Substitutions in a nanobody designed against bacterial ribosomal protein bS18

The target was the bacterial small ribosomal subunit protein bS18: MRRKQRKRAKPPVDLRFDYKEPESFRSYITEHGKIIPRRVTGLNTFQQRQLTTAVKQARVLAFLPFTTKHISRGEV

The starting nanobody, numbered sequentially along its chain: QVQLVESGGGLVQAGGSLRLSCAASGSISGIINMGWYRQAPGKQRELVATIERSGYTNYADSVKGRFTISRDNAKNTVYLQMNSLKPEDTAVYYCRHYLREGGEFYDYWGQGTQVTVSS

This is the structural model for those sequences.
């Protein structure tokens, strides 16, 4: 089994988080709008800080809402 | 499970071109980063080119201006156009997909395709 051997996936070192491009960090936030903690993301300390900064700035500048939308609204 | 199938490698003369393709089977809806890495005999695997979900690209300095990464989301395929090939580009090229699914992060690699550039 290739990926199923519980080898923790190592994030690419060149990940870029852009507050103007929510798709750059969308996979690192939950449906409830919370930033996923470092122990789950596997990001290094610098990357996690960059993620946090980008998400918070996106919220302030209205590129991303402060809260998630309810899933029932989307019917998915 | 995601499976990656690479194609387009081979033998080419210096100055020539090749286009690598990496087709993904399975769901990649959680895709974060896709790219190409290479490993020459006796050397460590190195990043060649990556493309993020957002479209942002990154290249190793040794290939900037010669290689272009692109993707076709409808076909779940990532491409590496390699122009002005040099003998130093000879390596096994690996496709990598990094994604999040079901709350977990996954790292998938292709089997590798040989690229050989003759002088």
């Amino acid at each position: 089994m290739r990926r199923k051997q519980r080898k923790r996936a190592k994030p690419p070192v060149d990940l870029r988080f852009d507050y103007k491009e929510p798709e750059s960090f969308r996979s690192y936030i939950t449906e409830h709008g919370k930033i996923i903690p470092r122990r789950v993301t596997g990001l290094n300390t610098f990357q996690q800080r960059q993620l946090t900064t980008a998400v918070k700035q996106a919220r302030v500048l209205a590129f991303l809402p402060f809260t998630t939308k309810h899933i029932s609204r989307g019917e998915v | 499970q995601v499976q990656l199938v690479e194609s387009g490698g081979g033998l080419v003369q210096a100055g020539g071109s090749l286009r690598l393709s990496c087709a993904a089977s399975g769901s990649i809806s959680g895709i974060i980063n896709m790219g190409w890495y290479r490993q020459a005999p006796g050397k460590q695997r190195e990043l060649v080119a990556t493309i993020e979900r957002s479209g942002y690209t990154n290249y190793a300095d040794s290939v900037k201006g010669r290689f272009t990464i692109s993707r076709d989301n409808a076909k779940n395929t990532v491409y590496l156009q390699m122009n002005s090939l040099k003998p130093e580009d000879t390596a096994v090229y690996y496709c990598r997909h990094y994604l999040r699914e079901g709350g977990e992060f996954y790292d998938y690699w292709g089997q590798g395709t040989q690229v050989t550039v003759s002088s």

All structures and effects on binding were computer predictions, and none was measured.

1. The short version for Tyr106 to Arg with Tyr108 to Ile: worse predicted binding. Of these CDR3 residues, Tyr106 had only grazed the target's Ala9, and Tyr108 had made no lasting contact. The candidate could not be placed reliably on the target. Arginine may have been unwelcome beside the target's very basic N-terminal stretch, but the two substitutions were not tested separately.

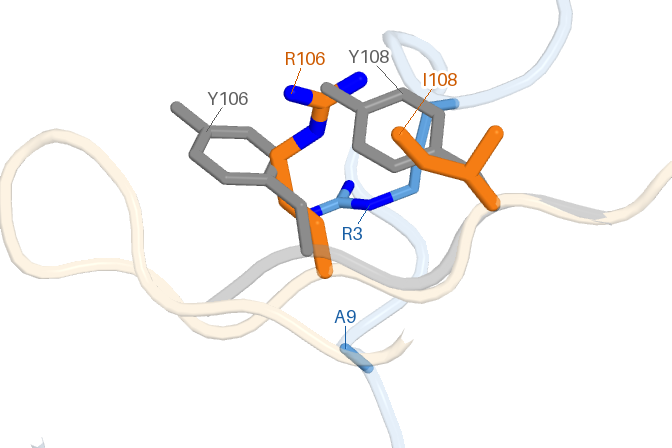
Tyr106 to Arg and Tyr108 to Ile, overlaid on the earlier pose near target Arg3 and Ala9, with old side chains gray, new ones orange and target residues blue. Only one of the repeated predictions is pictured each time, with dashes for its possible hydrogen bonds; the text follows the consensus of the predictions, so the two can differ.

2. The sequence containing Glu52 to Phe was predicted to bind the target more loosely. Glu52, in CDR2, had hydrogen-bonded to the backbone of the target's Arg16. A phenyl ring cannot accept such a bond, which may be why no convincing pose emerged.

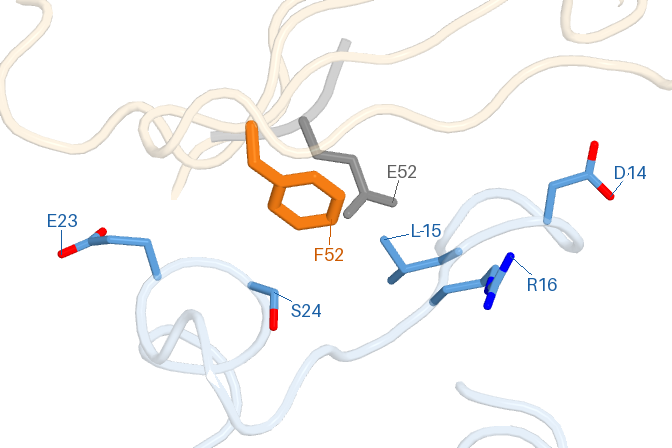
Glu52 to Phe, with target Asp14, Leu15, Arg16, Glu23 and Ser24.

3. Predicted affinity for the Glu52 to Tyr variant went down, and its placement was uncertain too. Tyrosine can hydrogen-bond, but its hydroxyl sits at the far end of a rigid ring, probably a poor stand-in for glutamate against the backbone of the target's Arg16.

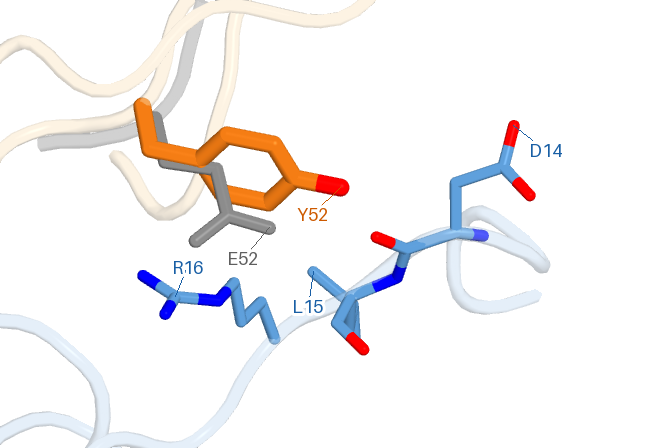
Glu52 to Tyr, overlaid on the earlier pose beside target Asp14, Leu15 and Arg16.

4. With Tyr98 to Thr, the computed binding was about as tight as the working design's. This CDR3 tyrosine had rested against the target's Ala9, Pro11 and Pro12, whereas threonine just brushed Ala9. The nanobody shifted, losing contacts from Ile32, Asn33 and Glu52, while its Leu47 met the target's Pro12 and its Ser54 and Tyr56 reached the target's Glu23. Those gains may have offset the losses. Tyr98 was retained.

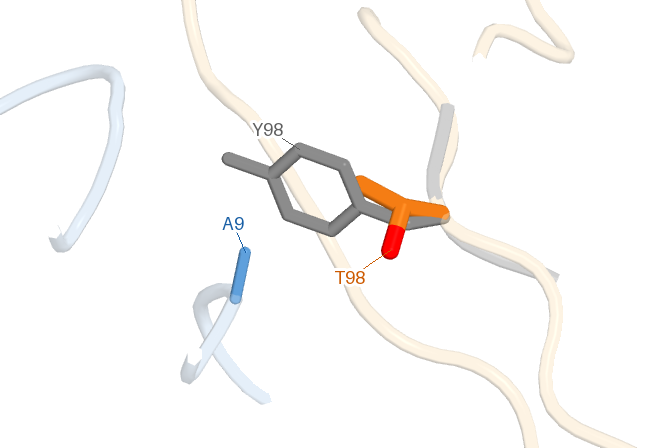
Tyr98 to Thr near target Ala9, with the old binder overlaid on the new pose.

5. The short version for Arg96 to Ala: the model predicted weaker binding. Arg96, at the base of CDR3, had donated a hydrogen bond to the backbone of the target's Lys10 and leaned on Pro12. Alanine has neither the reach nor the donor groups for that job, and no dependable pose was found.

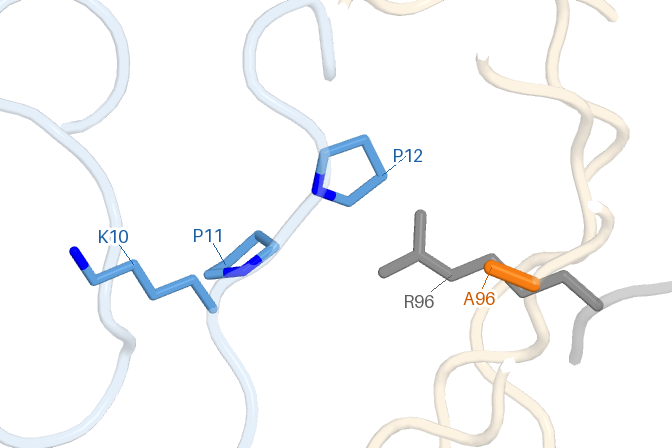
Arg96 to Ala, with target Lys10, Pro11 and Pro12.

6. The sequence containing Ile32 to Tyr bound more loosely in the prediction. Ile32, in CDR1, had been tucked against the target's Ser27 and Tyr28. The candidate had no well-defined pose, perhaps because a long, flat ring did not fit where a compact, branched side chain had.

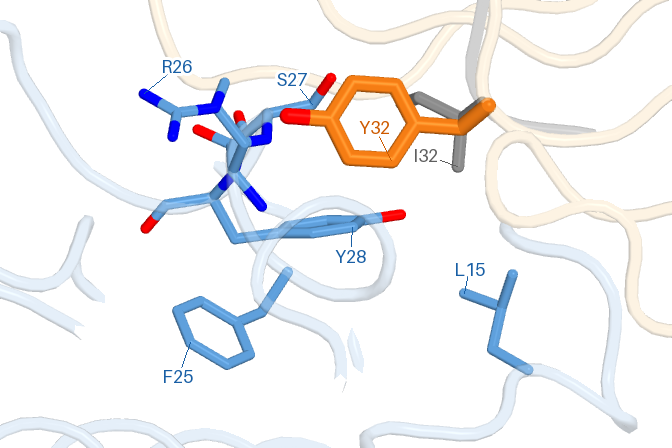
Ile32 to Tyr, overlaid on the earlier pose among target Leu15, Phe25, Arg26, Ser27 and Tyr28.

7. Predicted affinity for the Glu52 to Gln variant went up. Glutamine kept the hydrogen bond to the backbone of the target's Arg16 and added packing against Leu15 and Arg16. Elsewhere, the binder's Phe105 gained a backbone-to-backbone hydrogen bond with the target's Ala9, while Arg96 came off the target's Pro12. An amide has nearly glutamate's shape without its charge, so it plausibly settled more easily near the target's hydrophobic Leu15 and acidic Asp14. This candidate became the working design.

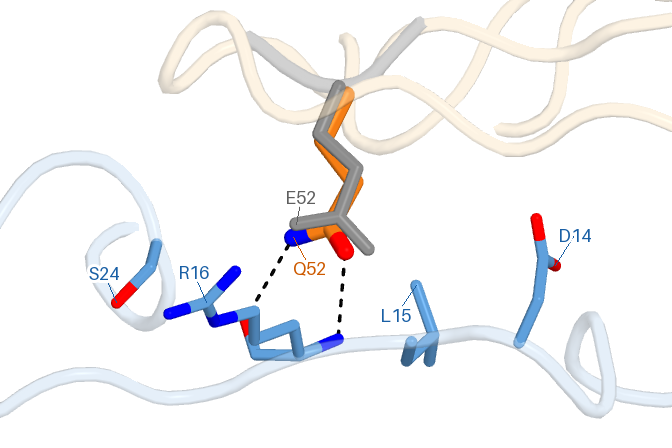
Glu52 to Gln, with target Asp14, Leu15, Arg16 and Ser24.

8. Phe105 to Ile was evaluated next, and gave a much looser predicted binder than the working design. Besides its backbone bond to the target's Ala9, this CDR3 residue had spread its ring across Tyr28, Val40 and Thr41. With isoleucine the pose became unreliable, suggesting that the patch needed the ring's shape as well as its hydrophobicity.

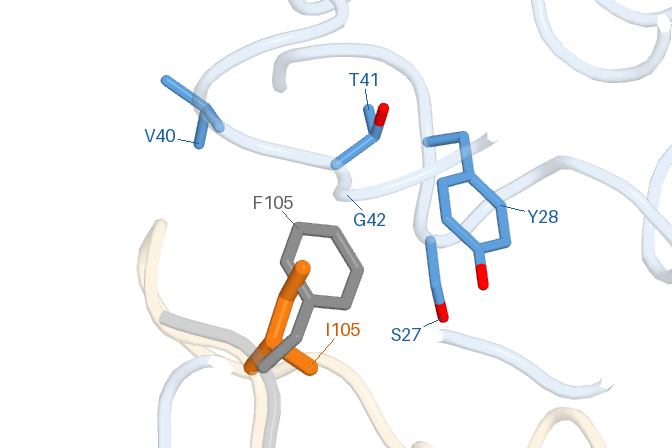
Phe105 to Ile, with target Ser27, Tyr28, Val40, Thr41 and Gly42.

9. The short version for Ile32 to Met: much worse computed binding. Methionine is similar in bulk but longer, unbranched and more flexible, and may have been unable to reproduce isoleucine's fit against the target's Ser27 and Tyr28. There was no trustworthy pose to check this against.

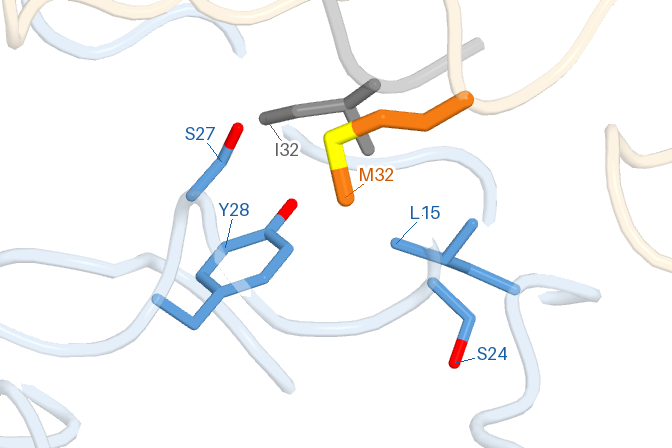
Ile32 to Met, with target Leu15, Ser24, Ser27 and Tyr28.

10. The sequence containing Ile32 to Tyr and Asn58 to Lys was expected to bind far more loosely. Asn58, in CDR2, had touched and hydrogen-bonded to the target's Asp14, while Ile32 had met Ser27 and Tyr28. Lysine could in principle pair with an aspartate, but no credible complex emerged. Since Tyr32 had already fared poorly alone, the lysine's own effect remained unclear.

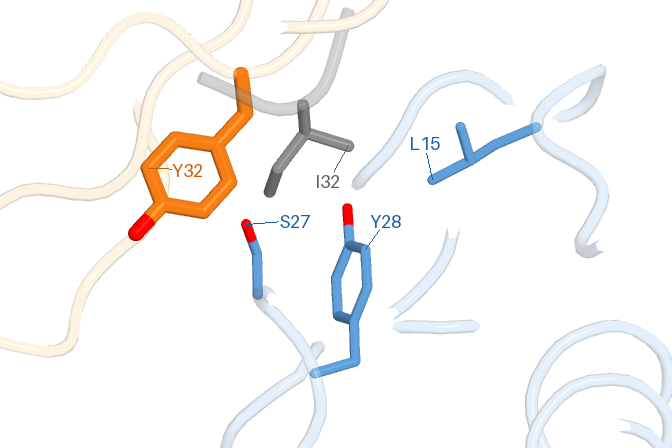
Ile32 to Tyr, with target Leu15, Ser27 and Tyr28.

11. Predicted affinity for the variant with Tyr56 to Gly and Tyr106 to Phe fell. In the working design, Tyr56 of CDR2 had lain against the target's Arg16, and Tyr106 against Arg6. Phenylalanine preserved the Arg6 contact, but glycine held on to nothing. An aromatic face is a good partner for arginine, so losing the ring at 56 was the likelier cause, though it was not isolated.

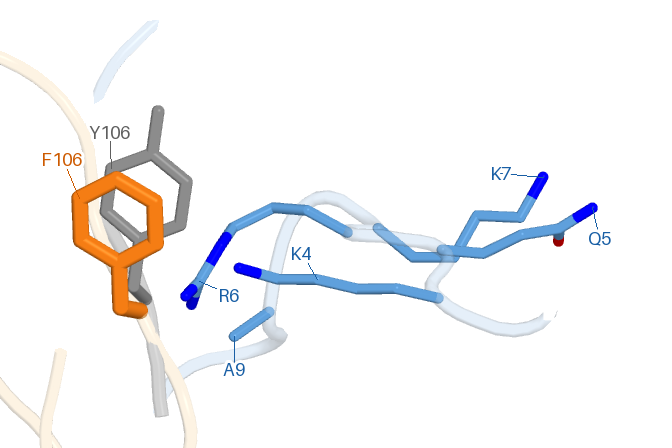
Tyr106 to Phe, with target Lys4, Gln5, Arg6, Lys7 and Ala9.

12. Gln52 to Lys produced a far looser binder than the working design, as modelled. Glutamine had packed against the target's Leu15 and Arg16 and bonded to the Arg16 backbone, whereas the lysine candidate could not be placed with confidence. Lysine cannot accept a hydrogen bond, and its charge would lie near the target's arginine. With both glutamate and lysine behind glutamine, this site seemed to prefer a neutral amide.

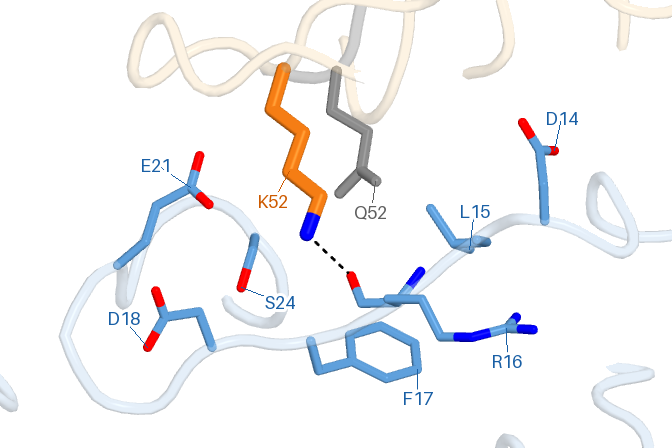
Gln52 to Lys, with target Asp14, Leu15, Arg16, Phe17, Asp18, Glu21 and Ser24.

13. The short version for Glu104 to Trp: better predicted binding. This CDR3 glutamate had found no consistent partner, despite the basic target residues nearby. Tryptophan packed against the target's Arg8 and Val40. A broad indole ring can lie along an arginine and cover a hydrophobic side chain, so it probably turned an idle position into useful contact surface. The substitution joined Gln52 in the working design.

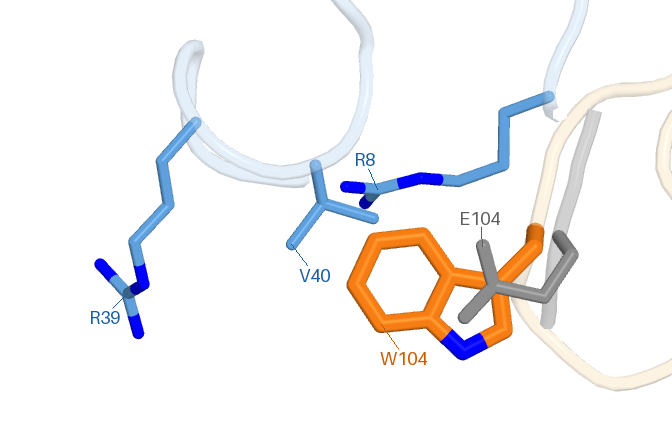
Glu104 to Trp, with target Arg8, Arg39 and Val40.

14. The sequence containing Asn58 to Asp and Tyr106 to Ala was predicted to bind less tightly. Asp58 still touched the target's Asp14, but a hydrogen bond gave way to two negative charges close together. Tyr106 had by now stretched along the target's Arg6, Lys7 and Arg8, while alanine only skimmed Arg6 and Ala9. The binder's Gly30 also lost its bond to the target's Ser27, and Tyr98 its contact with Lys10. Repulsion and lost packing were both plausible causes.

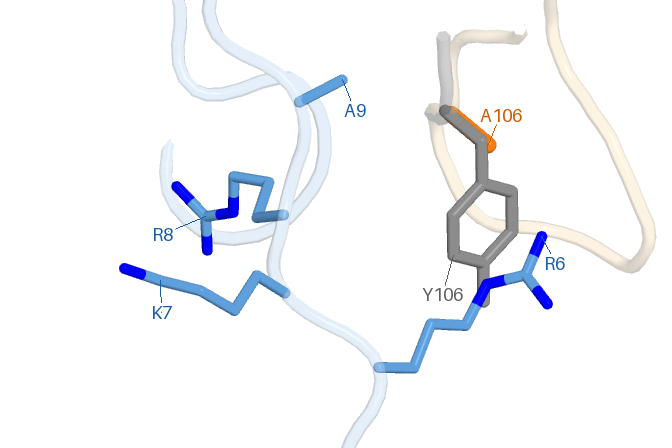
Tyr106 to Ala, with target Arg6, Lys7, Arg8 and Ala9.

15. Predicted affinity for the variant with Asn33 to Ala and Arg53 to Ser rose. In CDR1, Asn33 had packed against the target's Pro12, and alanine made only light contact with Pro12 and Leu15. In CDR2, Arg53 had formed a salt bridge with the target's Glu23 but also sat near the positive Arg26. Serine hydrogen-bonded to Glu23 without that repulsion. The binder's Leu47 and Thr50 gained contact with the target's Asp14, and Tyr56 with Glu21, while Gly30, Asn58 and Arg100 each lost an interaction. Smaller side chains may have let the surfaces settle together better, though neither substitution could be credited alone. Both were carried forward.

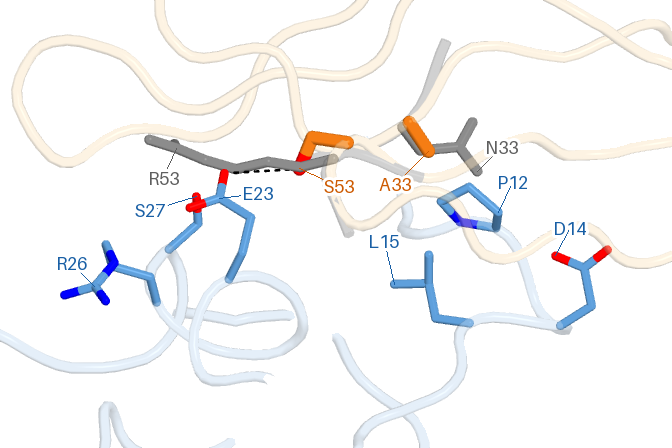
Arg53 to Ser and Asn33 to Ala, with target Pro12, Asp14, Leu15, Glu23, Arg26 and Ser27.

16. Gln52 to Met was evaluated together with Phe105 to Trp, and the result was a much looser predicted binder than the working design. No reliable pose was found. Methionine lacked the amide that had bonded to the target's Arg16 backbone, and tryptophan may have been too large for the spot on Tyr28, Val40 and Thr41. Either could have been responsible.

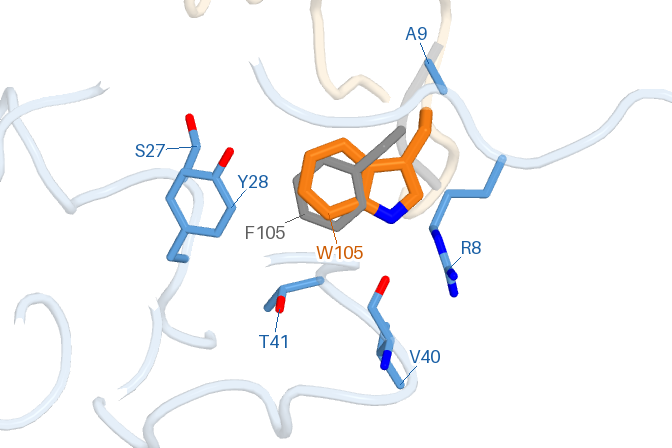
Phe105 to Trp, overlaid on the earlier pose among target Arg8, Ala9, Ser27, Tyr28, Val40 and Thr41.

17. The short version for Tyr98 to Ala: far worse modelled binding. In the working design, Tyr98 had covered the target's Ala9 through Pro12 and hydrogen-bonded to Tyr28. Alanine kept only a faint touch on Pro12, and the nanobody moved. Its Ile32 left the target's Ser27 and Tyr28 for Pro12, Thr50 left Asp14, and Gln52 and Arg100 found new contacts. Threonine had been tolerated here in an earlier design, so the tyrosine may have grown more important as its contacts multiplied, or threonine may simply have been the better substitute.

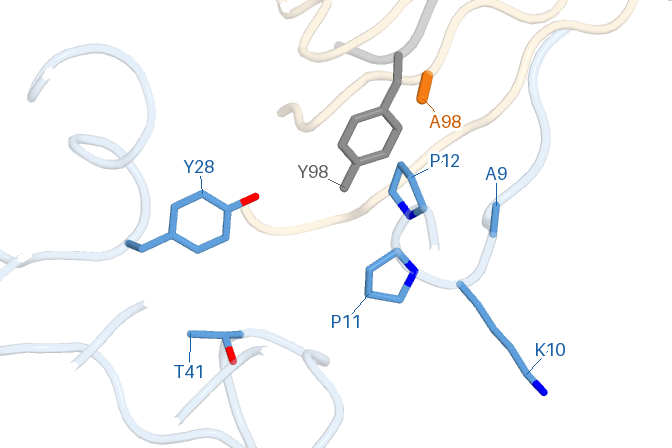
Tyr98 to Ala, with target Ala9, Lys10, Pro11, Pro12, Tyr28 and Thr41.

18. The sequence containing Ile32 to Val and Asn58 to Leu bound more loosely in the model. Valine, one carbon shorter, kept the target's Tyr28 but lost Ser27. Leucine still touched the target's Asp14 but could not make Asn58's hydrogen bond to its backbone, and the binder's Leu47 and Thr50 lost hold of Asp14 as well. New contacts from Arg100 to the target's Ile36 and Tyr108 to its Arg6 apparently did not compensate. The cost could not be divided between the substitutions.

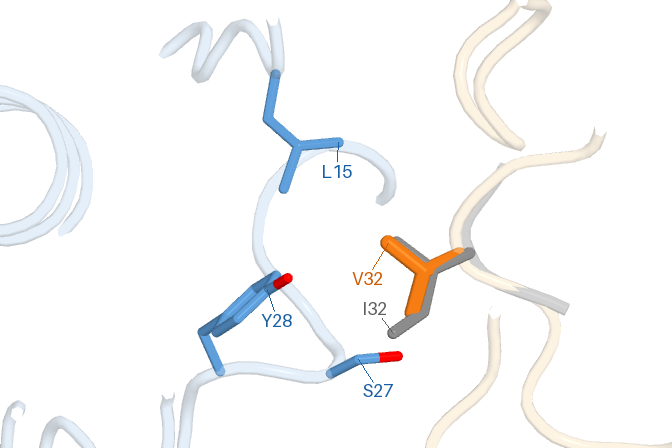
Ile32 to Val, with target Leu15, Ser27 and Tyr28.

19. Predicted affinity for the variant with Thr50 to Val and Tyr98 to Asp dropped sharply, and the pose was left unresolved. Valine removed the CDR2 hydroxyl that had hydrogen-bonded to the target's Asp14. Aspartate put a small, charged group where a ring had covered the target's Pro11 and Pro12 and bonded to Tyr28. Both changes probably hurt, in unknown proportions.

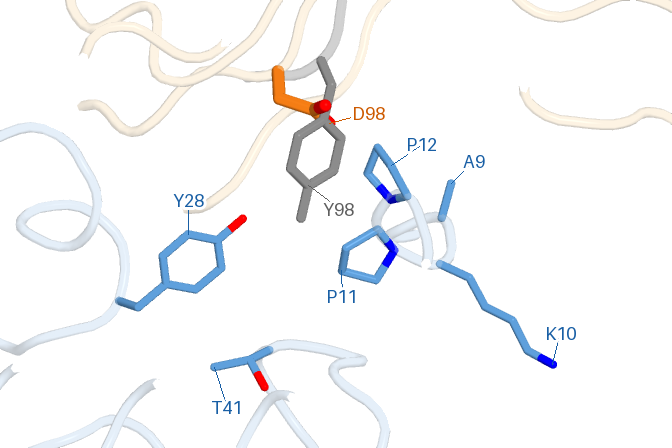
Tyr98 to Asp, with target Ala9, Lys10, Pro11, Pro12, Tyr28 and Thr41.

The best design overall was candidate 15, carrying Asn33 to Ala, Glu52 to Gln, Arg53 to Ser and Glu104 to Trp. It was predicted to bind far better than the starting nanobody, with moderate confidence in the modelled interface.

Its sequence was: QVQLVESGGGLVQAGGSLRLSCAASGSISGIIAMGWYRQAPGKQRELVATIQSSGYTNYADSVKGRFTISRDNAKNTVYLQMNSLKPEDTAVYYCRHYLREGGWFYDYWGQGTQVTVSS

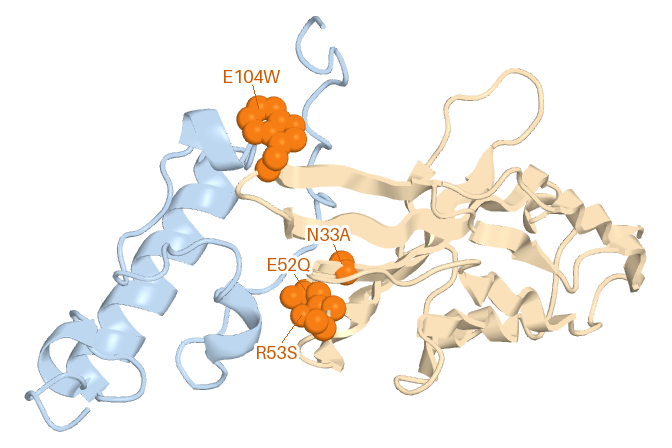
The final complex, with the target pale blue, the binder pale orange and the side chains that differ from the start shown as orange spheres.

For this target, the predictions favored aromatic side chains in CDR3: Tyr98 over the target's Ala9 to Pro12 loop, Phe105 on its Tyr28, Val40 and Thr41, and Trp104 against its Arg8. They also favored Arg96 reaching the backbone of the target's Lys10, and the branched Ile32 against its Ser27 and Tyr28.

In CDR2 they favored neutral, polar side chains. The clearest case was Gln52, bonded to the backbone of the target's Arg16. Less direct evidence, from paired substitutions, supported Thr50 and Asn58 at the target's Asp14, Tyr56 along its Arg16 and Asp18, and Ser53 at its Glu23, accompanied by a small Ala33 in CDR1.

The predictions argued against aromatic or charged residues at binder position 52, longer side chains at 32, isoleucine at 105, and alanine at 96 or 98. More tentatively, they discouraged placing like charges beside the target's Asp14 or Arg26. Although the target was strongly basic, two of the four retained substitutions removed a glutamate, so shape and well-placed hydrogen bonds appeared to count for more than opposite charge.